Substitutions in a nanobody against a bacterial glycosyltransferase

The target is a bacterial glycosyltransferase: MTNFRHHANHLFDKVLPAVDNLTHPRAIAYATLGLVYYAKKNGSSAVMEQIKRNTERLYALFEPHIDKEWLWFEEKVSYANSRIPQAMIQAGLFLHNKKLIDRGTKILDWLIAHQFHHGIFSPVGNMGWLTLERKAQFDQQPLEANGMIDACLQAEEYARNGTYADYALKAFYWFTGDNDCAHPLYDFATGGCRDGLHRDGVNLNQGGESTLSWLTSLLSISFYLRNKNNELL

The starting nanobody, numbered sequentially along its chain, is: QVQLVESGGGLVQAGGSLRLSCAASGSIAGFNKMGWYRQAPGKQRELVATITSDGTTDYADSVKGRFTISRDNAKNTVYLQMNSLKPEDTAVYYCRHLEIAGYQLFYYWGQGTQVTVSS

The two are predicted to dock like this:
């Protein structure tokens, strides 16, 4: 175990400088989330500076758009969208940076406004995405529900008023059949998660990404509910 | 194990009212969401209304303003008051219970109760 930890730390140190070479905002967001997790356990000025640089890039990305009707940084709201505001909010909490939290929350609120209808999570569909002119309703993917849950739970950590926790629960119920088609994605018989919600039914394949999205969503919601010390039964 | 018993269905004229009940029995330990789904012949099942154990309600557009969901936590019973009924509301109405406890999901359906709205 000691040798394995040593090799892992060595690999981390070797790849850290390459983070500045990332150009895709979602990659920057995922790297930022990983760096925050690392920094909570291992103090490092280099890691702290990398987190700050990454968040400055994410913050600036929205500067030309943040006060417009279309505040998104690209022409289409596509996949893994909630990870961007999640990274901003989570890093903002870690850095005690209110401006970063506020912008991340504004972006999340905008995504919520486009993806929740009548108490049902209806993520952007991959057969046309969300543009200024239209929103595709299908196909809906489990990773978007997981991302919305995680982003909302981070926003709830700051707001502490139940509003974002309610959205997280609604996104979680998407897996269980509270969705546009009343079809569960979680399969009780296998313990897996089906790969997508299509207009004419569910994709019966149960891939690793979908099943992990389900499992991590269940863990996140269960942890939140346990810590709330909920006695509403 | 949770068991769900629906009641209150029946035949009613358009414009009339019905009140459905769903009683949950057995061990209920966690945060839960109860609600009603309906399925008309030849159509997909659709969500009608839900209520969480902490009282948050949600409604489908087709029933908002006409239907009211409520719950009595002491009896673990959920009610659906259906007013201004239309022939399009004709369906089998199913109660569902979702519960999250101990890092697990519990999922139960009722047997269904028929609602028929004559024109």
């Amino acid at each position: 175990m000691t040798n394995f930890r040593h090799h892992a730390n060595h690999l981390f140190d070797k790849v850290l400088p390459a983070v500045d070479n990332l150009t895709h905002p979602r990659a920057i967001a995922y790297a930022t989330l990983g760096l925050v997790y690392y920094a909570k356990k291992n103090g490092s000025s280099a890691v702290m500076e990398q987190i700050k640089r990454n968040t400055e890039r994410l913050y600036a990305l929205f500067e030309p758009h943040i006060d417009k009707e279309w505040l998104w940084f690209e022409e289409k709201v596509s996949y893994a969208n909630s990870r961007i505001p999640q990274a901003m909010i989570q890093a903002g909490l870690f850095l005690h940076n209110k401006k970063l939290i506020d912008r991340g929350t504004k972006i999340l609120d905008w995504l919520i406004a486009h993806q929740f209808h009548h108490g049902i999570f209806s993520p952007v569909g991959n057969m046309g995405w969300l543009t200024l002119e239209r929103k595709a309703q299908f196909d809906q993917q489990p990773l978007e529900a997981n991302g919305m849950i995680d982003a909302c739970l981070q926003a709830e950590e700051y707001a502490r008023n139940g509003t974002y926790a309610d959205y997280a629960l609604k996104a979680f119920y998407w897996f269980t059949g509270d969705n546009d088609c009343a079809h569960p994605l979680y399969d009780f018989a296998t313990g897996g998660c089906r790969d997508g919600l299509h207009r004419d039914g569910v994709n019966l394949n149960q891939g690793g990404e979908s099943t992990l999205s389900w499992l991590t969503s269940l863990l996140s919601i269960s942890f939140y509910l346990r810590n709330k010390n909920n006695e509403l039964l | 194990q949770v068991q769900l018993v629906e009641s209150g269905g029946g035949l009613v004229q358009a414009g009339g009212s019905l009140r459905l009940s769903c009683a949950a029995s057995g061990s209920i330990a966690g945060f839960n969401k109860m609600g009603w789904y309906r399925q008309a012949p030849g159509k997909q099942r659709e969500l009608v209304a839900t209520i969480t154990s902490d009282g948050t309600t949600d409604y489908a557009d087709s029933v908002k303003g006409r239907f009211t969901i409520s719950r009595d936590n002491a009896k673990n019973t959920v009610y659906l008051q259906m007013n201004s009924l239309k022939p399009e509301d004709t369906a089998v109405y199913y109660c569902r219970h979702l519960e999250i406890a101990g890092y697990q999901l519990f999922y139960y359906w009722g047997q269904g109760t028929q609602v028929t709205v004559s024109s």

All structures and outcomes here are computed predictions, and none has been measured.

In the nanobody, CDR1 Lys33 forms a salt bridge with target Asp178 and rests on Tyr173, while CDR3 Leu98 meets target Tyr173 and Thr176. Is serine in place of Lys33, with glutamine in place of Leu98, affinity-enhancing, affinity-reducing or neutral? It is predicted to be strongly reducing against the incumbent, the best design so far. No reliable pose emerges, perhaps because charge pairing and hydrophobic packing are removed together.

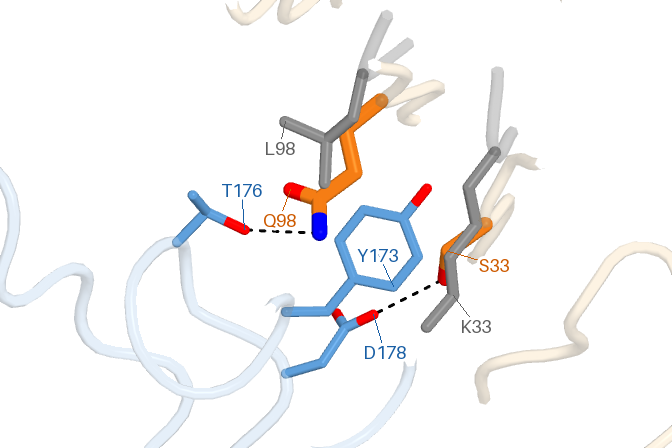
Ser33 and Gln98 with target Tyr173, Thr176 and Asp178, showing old side chains in gray, new in orange and the target's in blue. Here and below, any dashes link polar atoms that lie close in one sampled model; the discussion ignores those that don't recur across predictions.

CDR2 Tyr59 grazes target His118, and CDR3 Arg96 bonds to target Asp178 and the Thr176 backbone. Is a variant with phenylalanine in place of Tyr59 and lysine in place of Arg96 worth making? No, it is predicted to bind worse. Both new residues keep the old contacts, leaving the decline unexplained.

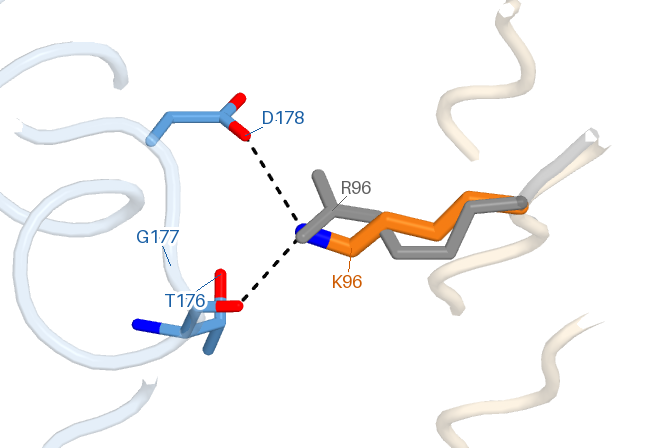
Lysine replacing Arg96, with target Thr176 and Asp178.

In CDR2, Ser53 has no steady partner, while Asp58 touches target Gly119 and pairs with Lys170. True or false: methionine in place of Ser53 and glutamine in place of Asp58 leave binding about equal? False; predicted binding weakens. Met53 stays free, Gln58 only brushes the surface, and framework Tyr37 leaves target Ala182. The lost salt bridge is a plausible cause.

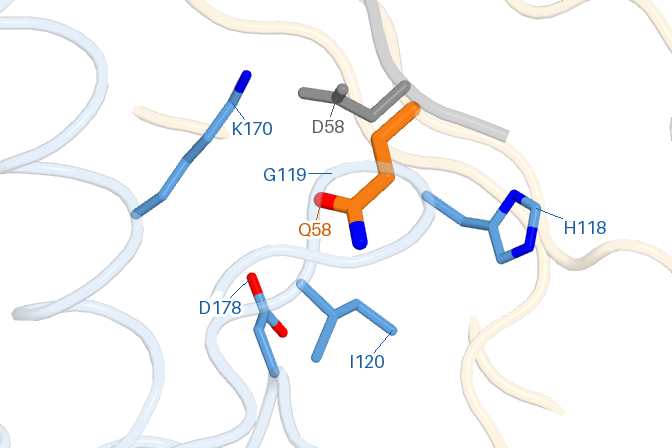
Glutamine replacing Asp58, with target Gly119 and Lys170.

CDR1 Ala29 makes no lasting contact. In CDR3, Ile100 lies against target Phe172, Ser222 and Leu225, and Gln104 skims target Leu218 and Ser222. What do leucine in place of Ala29, phenylalanine in place of Ile100 and isoleucine in place of Gln104 do to affinity? They lower it sharply in the prediction. Only Phe100 engages, trading target Ser222 for Leu218 and Ile221, while nanobody Leu105 loses target Tyr186. The larger ring may displace the loop.

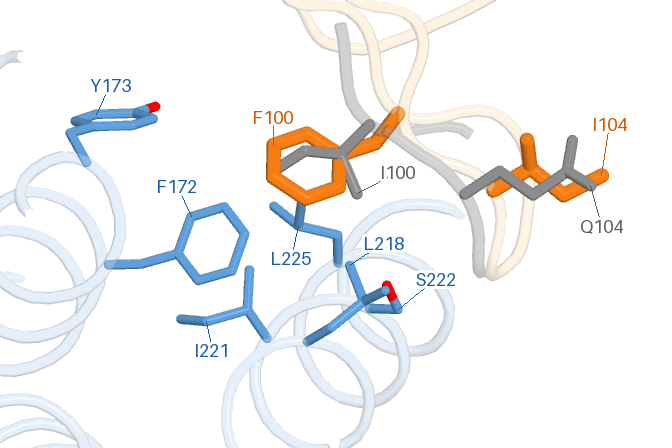
Phe100 and Ile104 with target Phe172, Leu218, Ile221 and Leu225.

CDR1 Gly30 is unengaged, Asp58 pairs with target Lys170, and CDR3 Tyr103 covers target Leu219, Ser222, Phe223 and Arg226. How would you classify arginine in place of Gly30, proline in place of Asp58 and asparagine in place of Tyr103? They greatly reduce modelled affinity, and no convincing complex forms. Lost charge pairing, lost aromatic surface or proline's rigidity could each contribute.

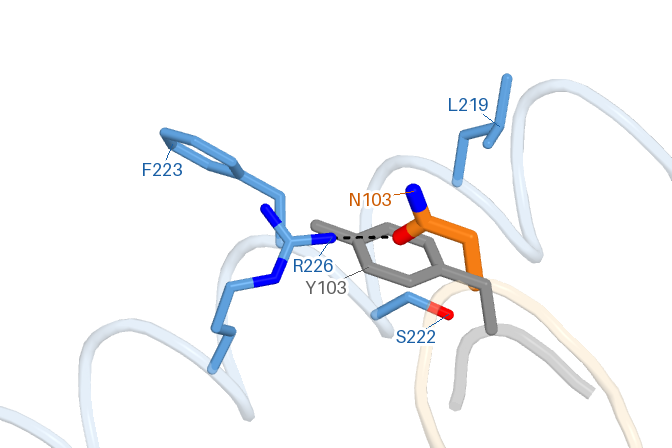
Asparagine replacing Tyr103, with target Leu219, Ser222, Phe223 and Arg226.

Leu98 sits on target Tyr173 and Thr176, and CDR3 Tyr107 on target Phe188. Is tyrosine in place of Leu98, with serine in place of Tyr107, worth synthesizing? No, weaker binding is expected. Both keep their partners, and Tyr98 adds hydrogen bonding to target Thr176. However, nanobody Arg96 loses its salt bridge and nanobody Asp54 approaches the like-charged target Asp166, which may outweigh that gain.

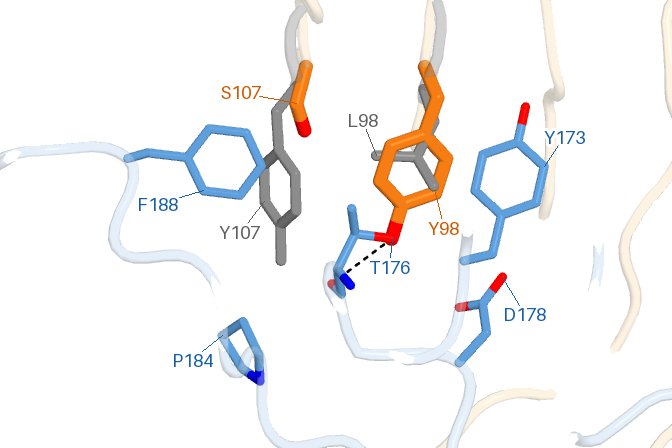
Tyr98 and Ser107 with target Tyr173, Thr176 and Phe188.

Ala29 is free, Lys33 pairs with target Asp178, and CDR2 Asp54 with target Lys228. Is it true that serine in place of Ala29, glutamate in place of Lys33 and glycine in place of Asp54 match the incumbent? No; computed binding is far worse, with no dependable pose. Both salt bridges lose their nanobody partner, and Glu33 probably repels target Asp178.

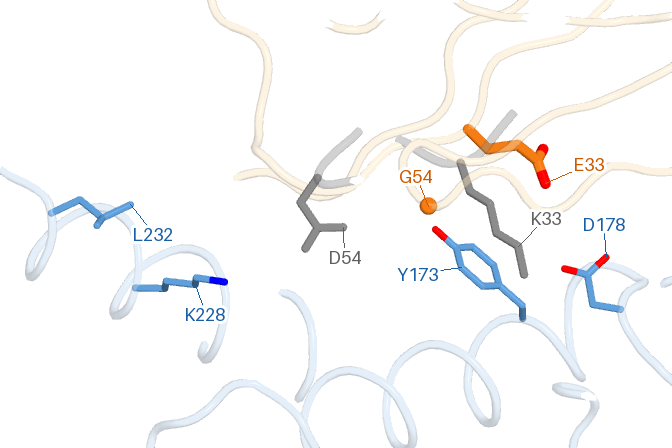
Glu33 and Gly54 with target Asp178 and Lys228.

Neither CDR1 Ile28 nor Ser53 steadily touches the target. What do histidine in place of Ile28 and valine in place of Ser53 do? They lower predicted affinity. Neither gains a partner, yet nanobody Leu105 and Tyr107 both leave target Phe188, suggesting an indirect shift in the fit.

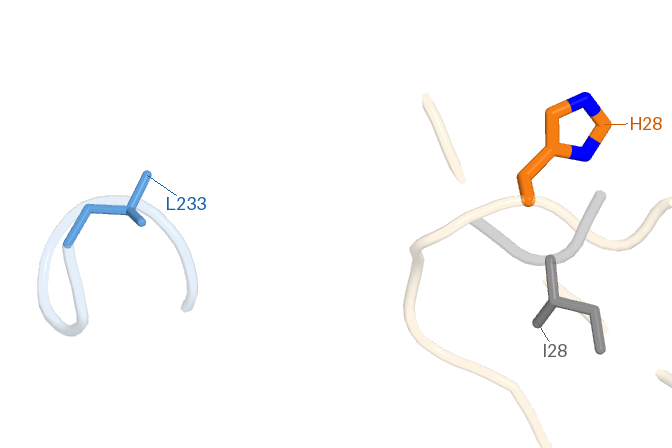
Histidine replacing Ile28, with target Leu233.

Lys33 engages target Tyr173 and Asp178, and CDR3 Leu105 nestles among target Phe172, Thr176, Tyr186, Phe188 and Trp214. Is tyrosine in place of Lys33, with isoleucine in place of Leu105, enhancing, reducing or neutral? It heavily reduces predicted affinity, and the nanobody cannot be placed reliably. The missing charge may be responsible, or isoleucine's branching may fit this aromatic patch poorly.

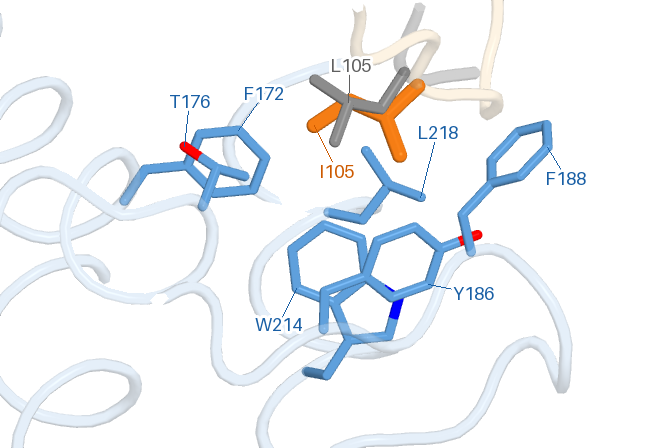
Isoleucine replacing Leu105, with target Phe172, Tyr186, Phe188 and Trp214.

Leu98 touches target Tyr173 and Thr176, and Tyr103 lies along the target helix from Leu219 to Arg226. Are isoleucine in place of Leu98 and valine in place of Tyr103 worth making? Probably not; predicted binding looks unchanged, so the incumbent stays. Ile98 keeps its partners while Val103 only skims the helix. New hydrogen bonds may compensate, from nanobody Tyr37 to the target Gly177 backbone and from the nanobody Gly102 backbone to target Ser222.

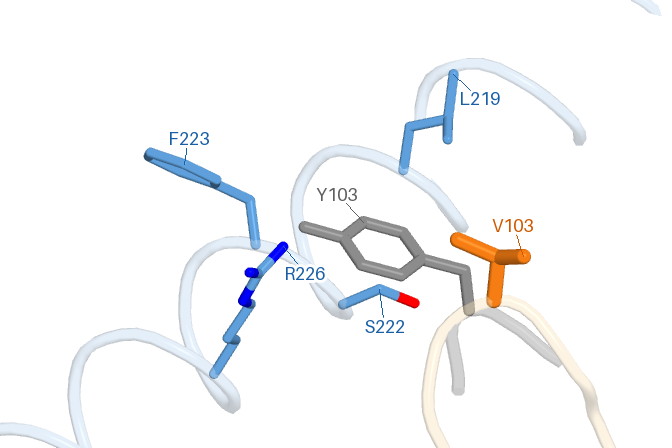
Valine replacing Tyr103, with target Leu219 and Ser222.

Lys33 pairs with target Asp178, and both it and Leu98 lean on target Tyr173. True or false: arginine in place of Lys33 and phenylalanine in place of Leu98 leave binding about equal? False; this variant is predicted to bind better and becomes the incumbent. Arg33 preserves lysine's contacts, and Phe98 also reaches target Phe172. Framework Gln44 gains target Asp180 and Cys181, while Tyr37 shifts its packing from target Ala182 to Asp178. Wider packing with the charge intact probably helps, though neither substitution is tested alone.

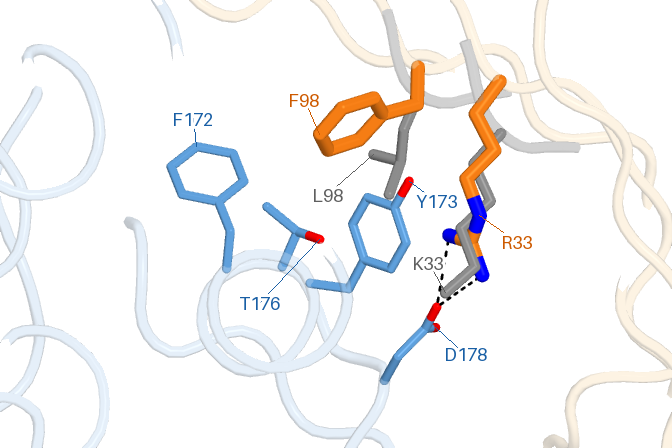
Arg33 and Phe98 with target Phe172, Tyr173 and Asp178.

Asp54 pairs with target Lys228, and Tyr107 now rests on target Thr176. What do tyrosine in place of Asp54 and histidine in place of Tyr107 do? They raise predicted affinity, and both carry forward. Tyr54 spreads over target Leu225, Lys228 and Leu232, and His107 meets target Phe188, although Tyr103 stops packing against target Arg226. Covering exposed leucines with a ring may be worth more than a surface salt bridge.

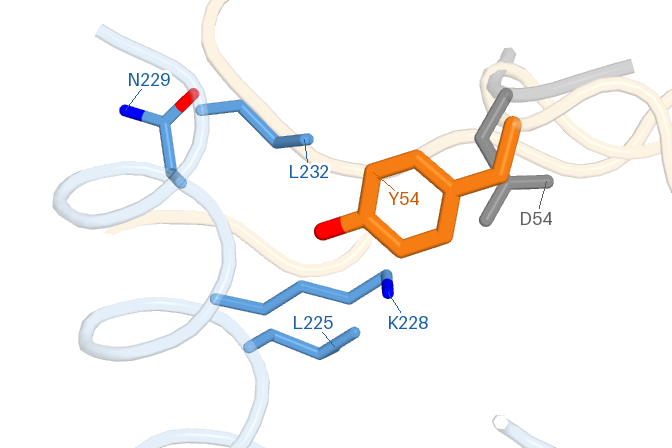
Tyrosine replacing Asp54, with target Leu225, Lys228 and Leu232.

In CDR3, Phe98 covers target Phe172, Tyr173 and Thr176, Phe106 has no steady partner, and His107 touches target Phe188. How would you classify leucine in place of Phe98, tyrosine in place of Phe106 and isoleucine in place of His107? They enhance modelled affinity, giving a new incumbent. Leu98 gives up target Phe172, Tyr106 stays unengaged, and Ile107 settles on target Thr176. A ring at 98 thus appears dispensable, but the contacts do not explain the gain.

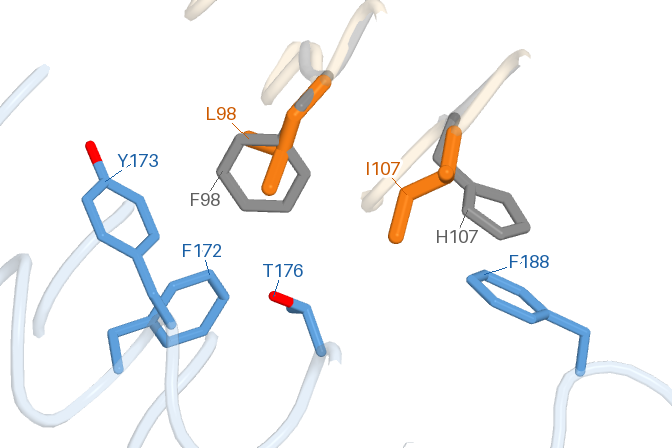
Leu98 and Ile107 with target Phe172, Thr176 and Phe188.

Tyr54 and Ile100 share target Leu225, with the isoleucine also meeting target Phe172 and Ser222. Is leucine in place of Tyr54, with serine in place of Ile100, worth synthesizing? No, it is expected to bind far worse. No trustworthy pose results, plausibly because small, polar serine cannot cover that hydrophobic surface, though losing the tyrosine ring may also matter.

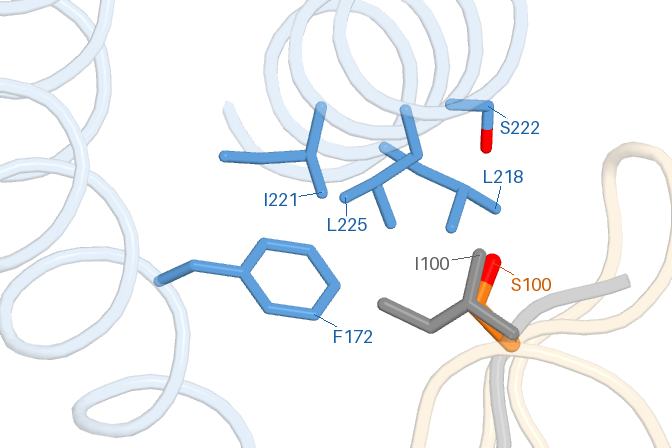
Serine replacing Ile100, with target Phe172, Ser222 and Leu225.

Arg33 and Arg96 both pair with target Asp178, and Ile100 spans target Phe172 and Leu225. Is it true that tyrosine in place of Arg33, serine in place of Arg96 and methionine in place of Ile100 match the incumbent? No; predicted binding is much weaker. The nanobody docks differently, with Tyr33 along the target loop around Asp178, Ser96 detached, and Met100 adding target Tyr173, Leu218 and Ile221. These contacts apparently cannot replace the salt bridges.

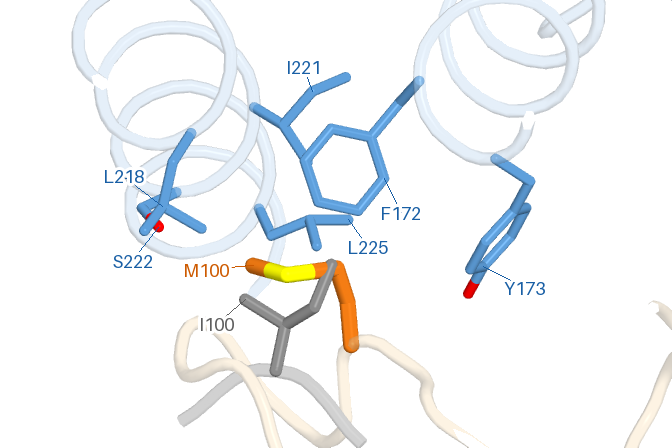
Methionine replacing Ile100, with target Phe172, Tyr173, Leu218 and Ile221.

Tyr54 covers target Leu225, Lys228 and Leu232, Asp58 pairs with target Lys170 near Asp166, and Tyr103 touches target Leu219 and Ser222 while hydrogen-bonding to Arg226. What do methionine in place of Tyr54, tryptophan in place of Asp58 and valine in place of Tyr103 do? They lower computed affinity steeply, leaving the pose uncertain. Valine was tolerated earlier in another background, so suspicion falls more on the lost ring at 54 or the bulky, uncharged residue at 58.

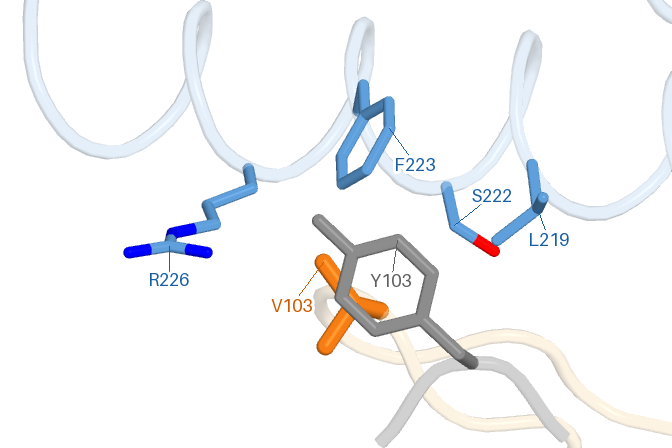
Valine replacing Tyr103, with target Leu219, Ser222 and Arg226.

CDR1 Phe31 bridges target Leu169 and Leu225, Tyr103 hydrogen-bonds to target Arg226, and Ile107 touches target Thr176. Are leucine in place of Phe31, phenylalanine in place of Tyr103 and asparagine in place of Ile107 enhancing, reducing or neutral? They greatly reduce predicted affinity. Leu31 misses target Leu169, Phe103 exchanges the hydrogen bond for contact with target Phe223, and Asn107 moves to target Phe188. Nanobody Gln44, Tyr54 and Leu98 also lose contacts, suggesting a general loosening.

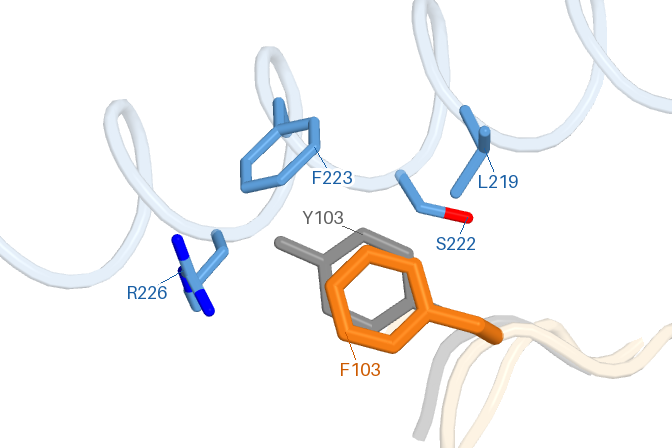
Phenylalanine replacing Tyr103, with target Phe223 and Arg226.

The best design carries Arg33, Tyr54, Tyr106 and Ile107, and is predicted to bind far better than the start: QVQLVESGGGLVQAGGSLRLSCAASGSIAGFNRMGWYRQAPGKQRELVATITSYGTTDYADSVKGRFTISRDNAKNTVYLQMNSLKPEDTAVYYCRHLEIAGYQLYIYWGQGTQVTVSS

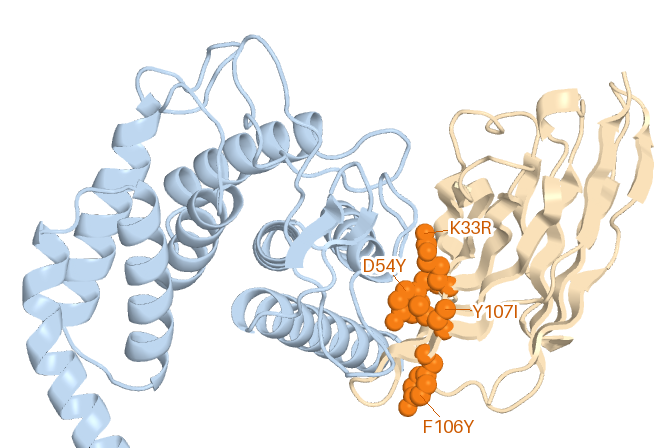
The final complex, with the target pale blue, the nanobody pale orange and its changed side chains as orange spheres.

The predictions favor positive residues at nanobody positions 33 and 96, both arginine in the best design, around target Asp178, and an aspartate at 58 facing target Lys170. They favor hydrophobic cover for the target helices from nanobody Phe31, Tyr54, Ile100 and Leu105, with leucine or another nonpolar residue at 98. Tyrosine serves at 103, though valine is tolerated in one combination, and isoleucine suits 107. Framework Tyr37, Gln44 and Asp61 supply hydrogen bonds to target Asp178, Asp180 and His118, respectively.

They disfavor removing the charges at 33, 58 or 96, putting polar groups at 98, and replacing Ile100. Because every variant combines substitutions, each preference for a single position remains an inference.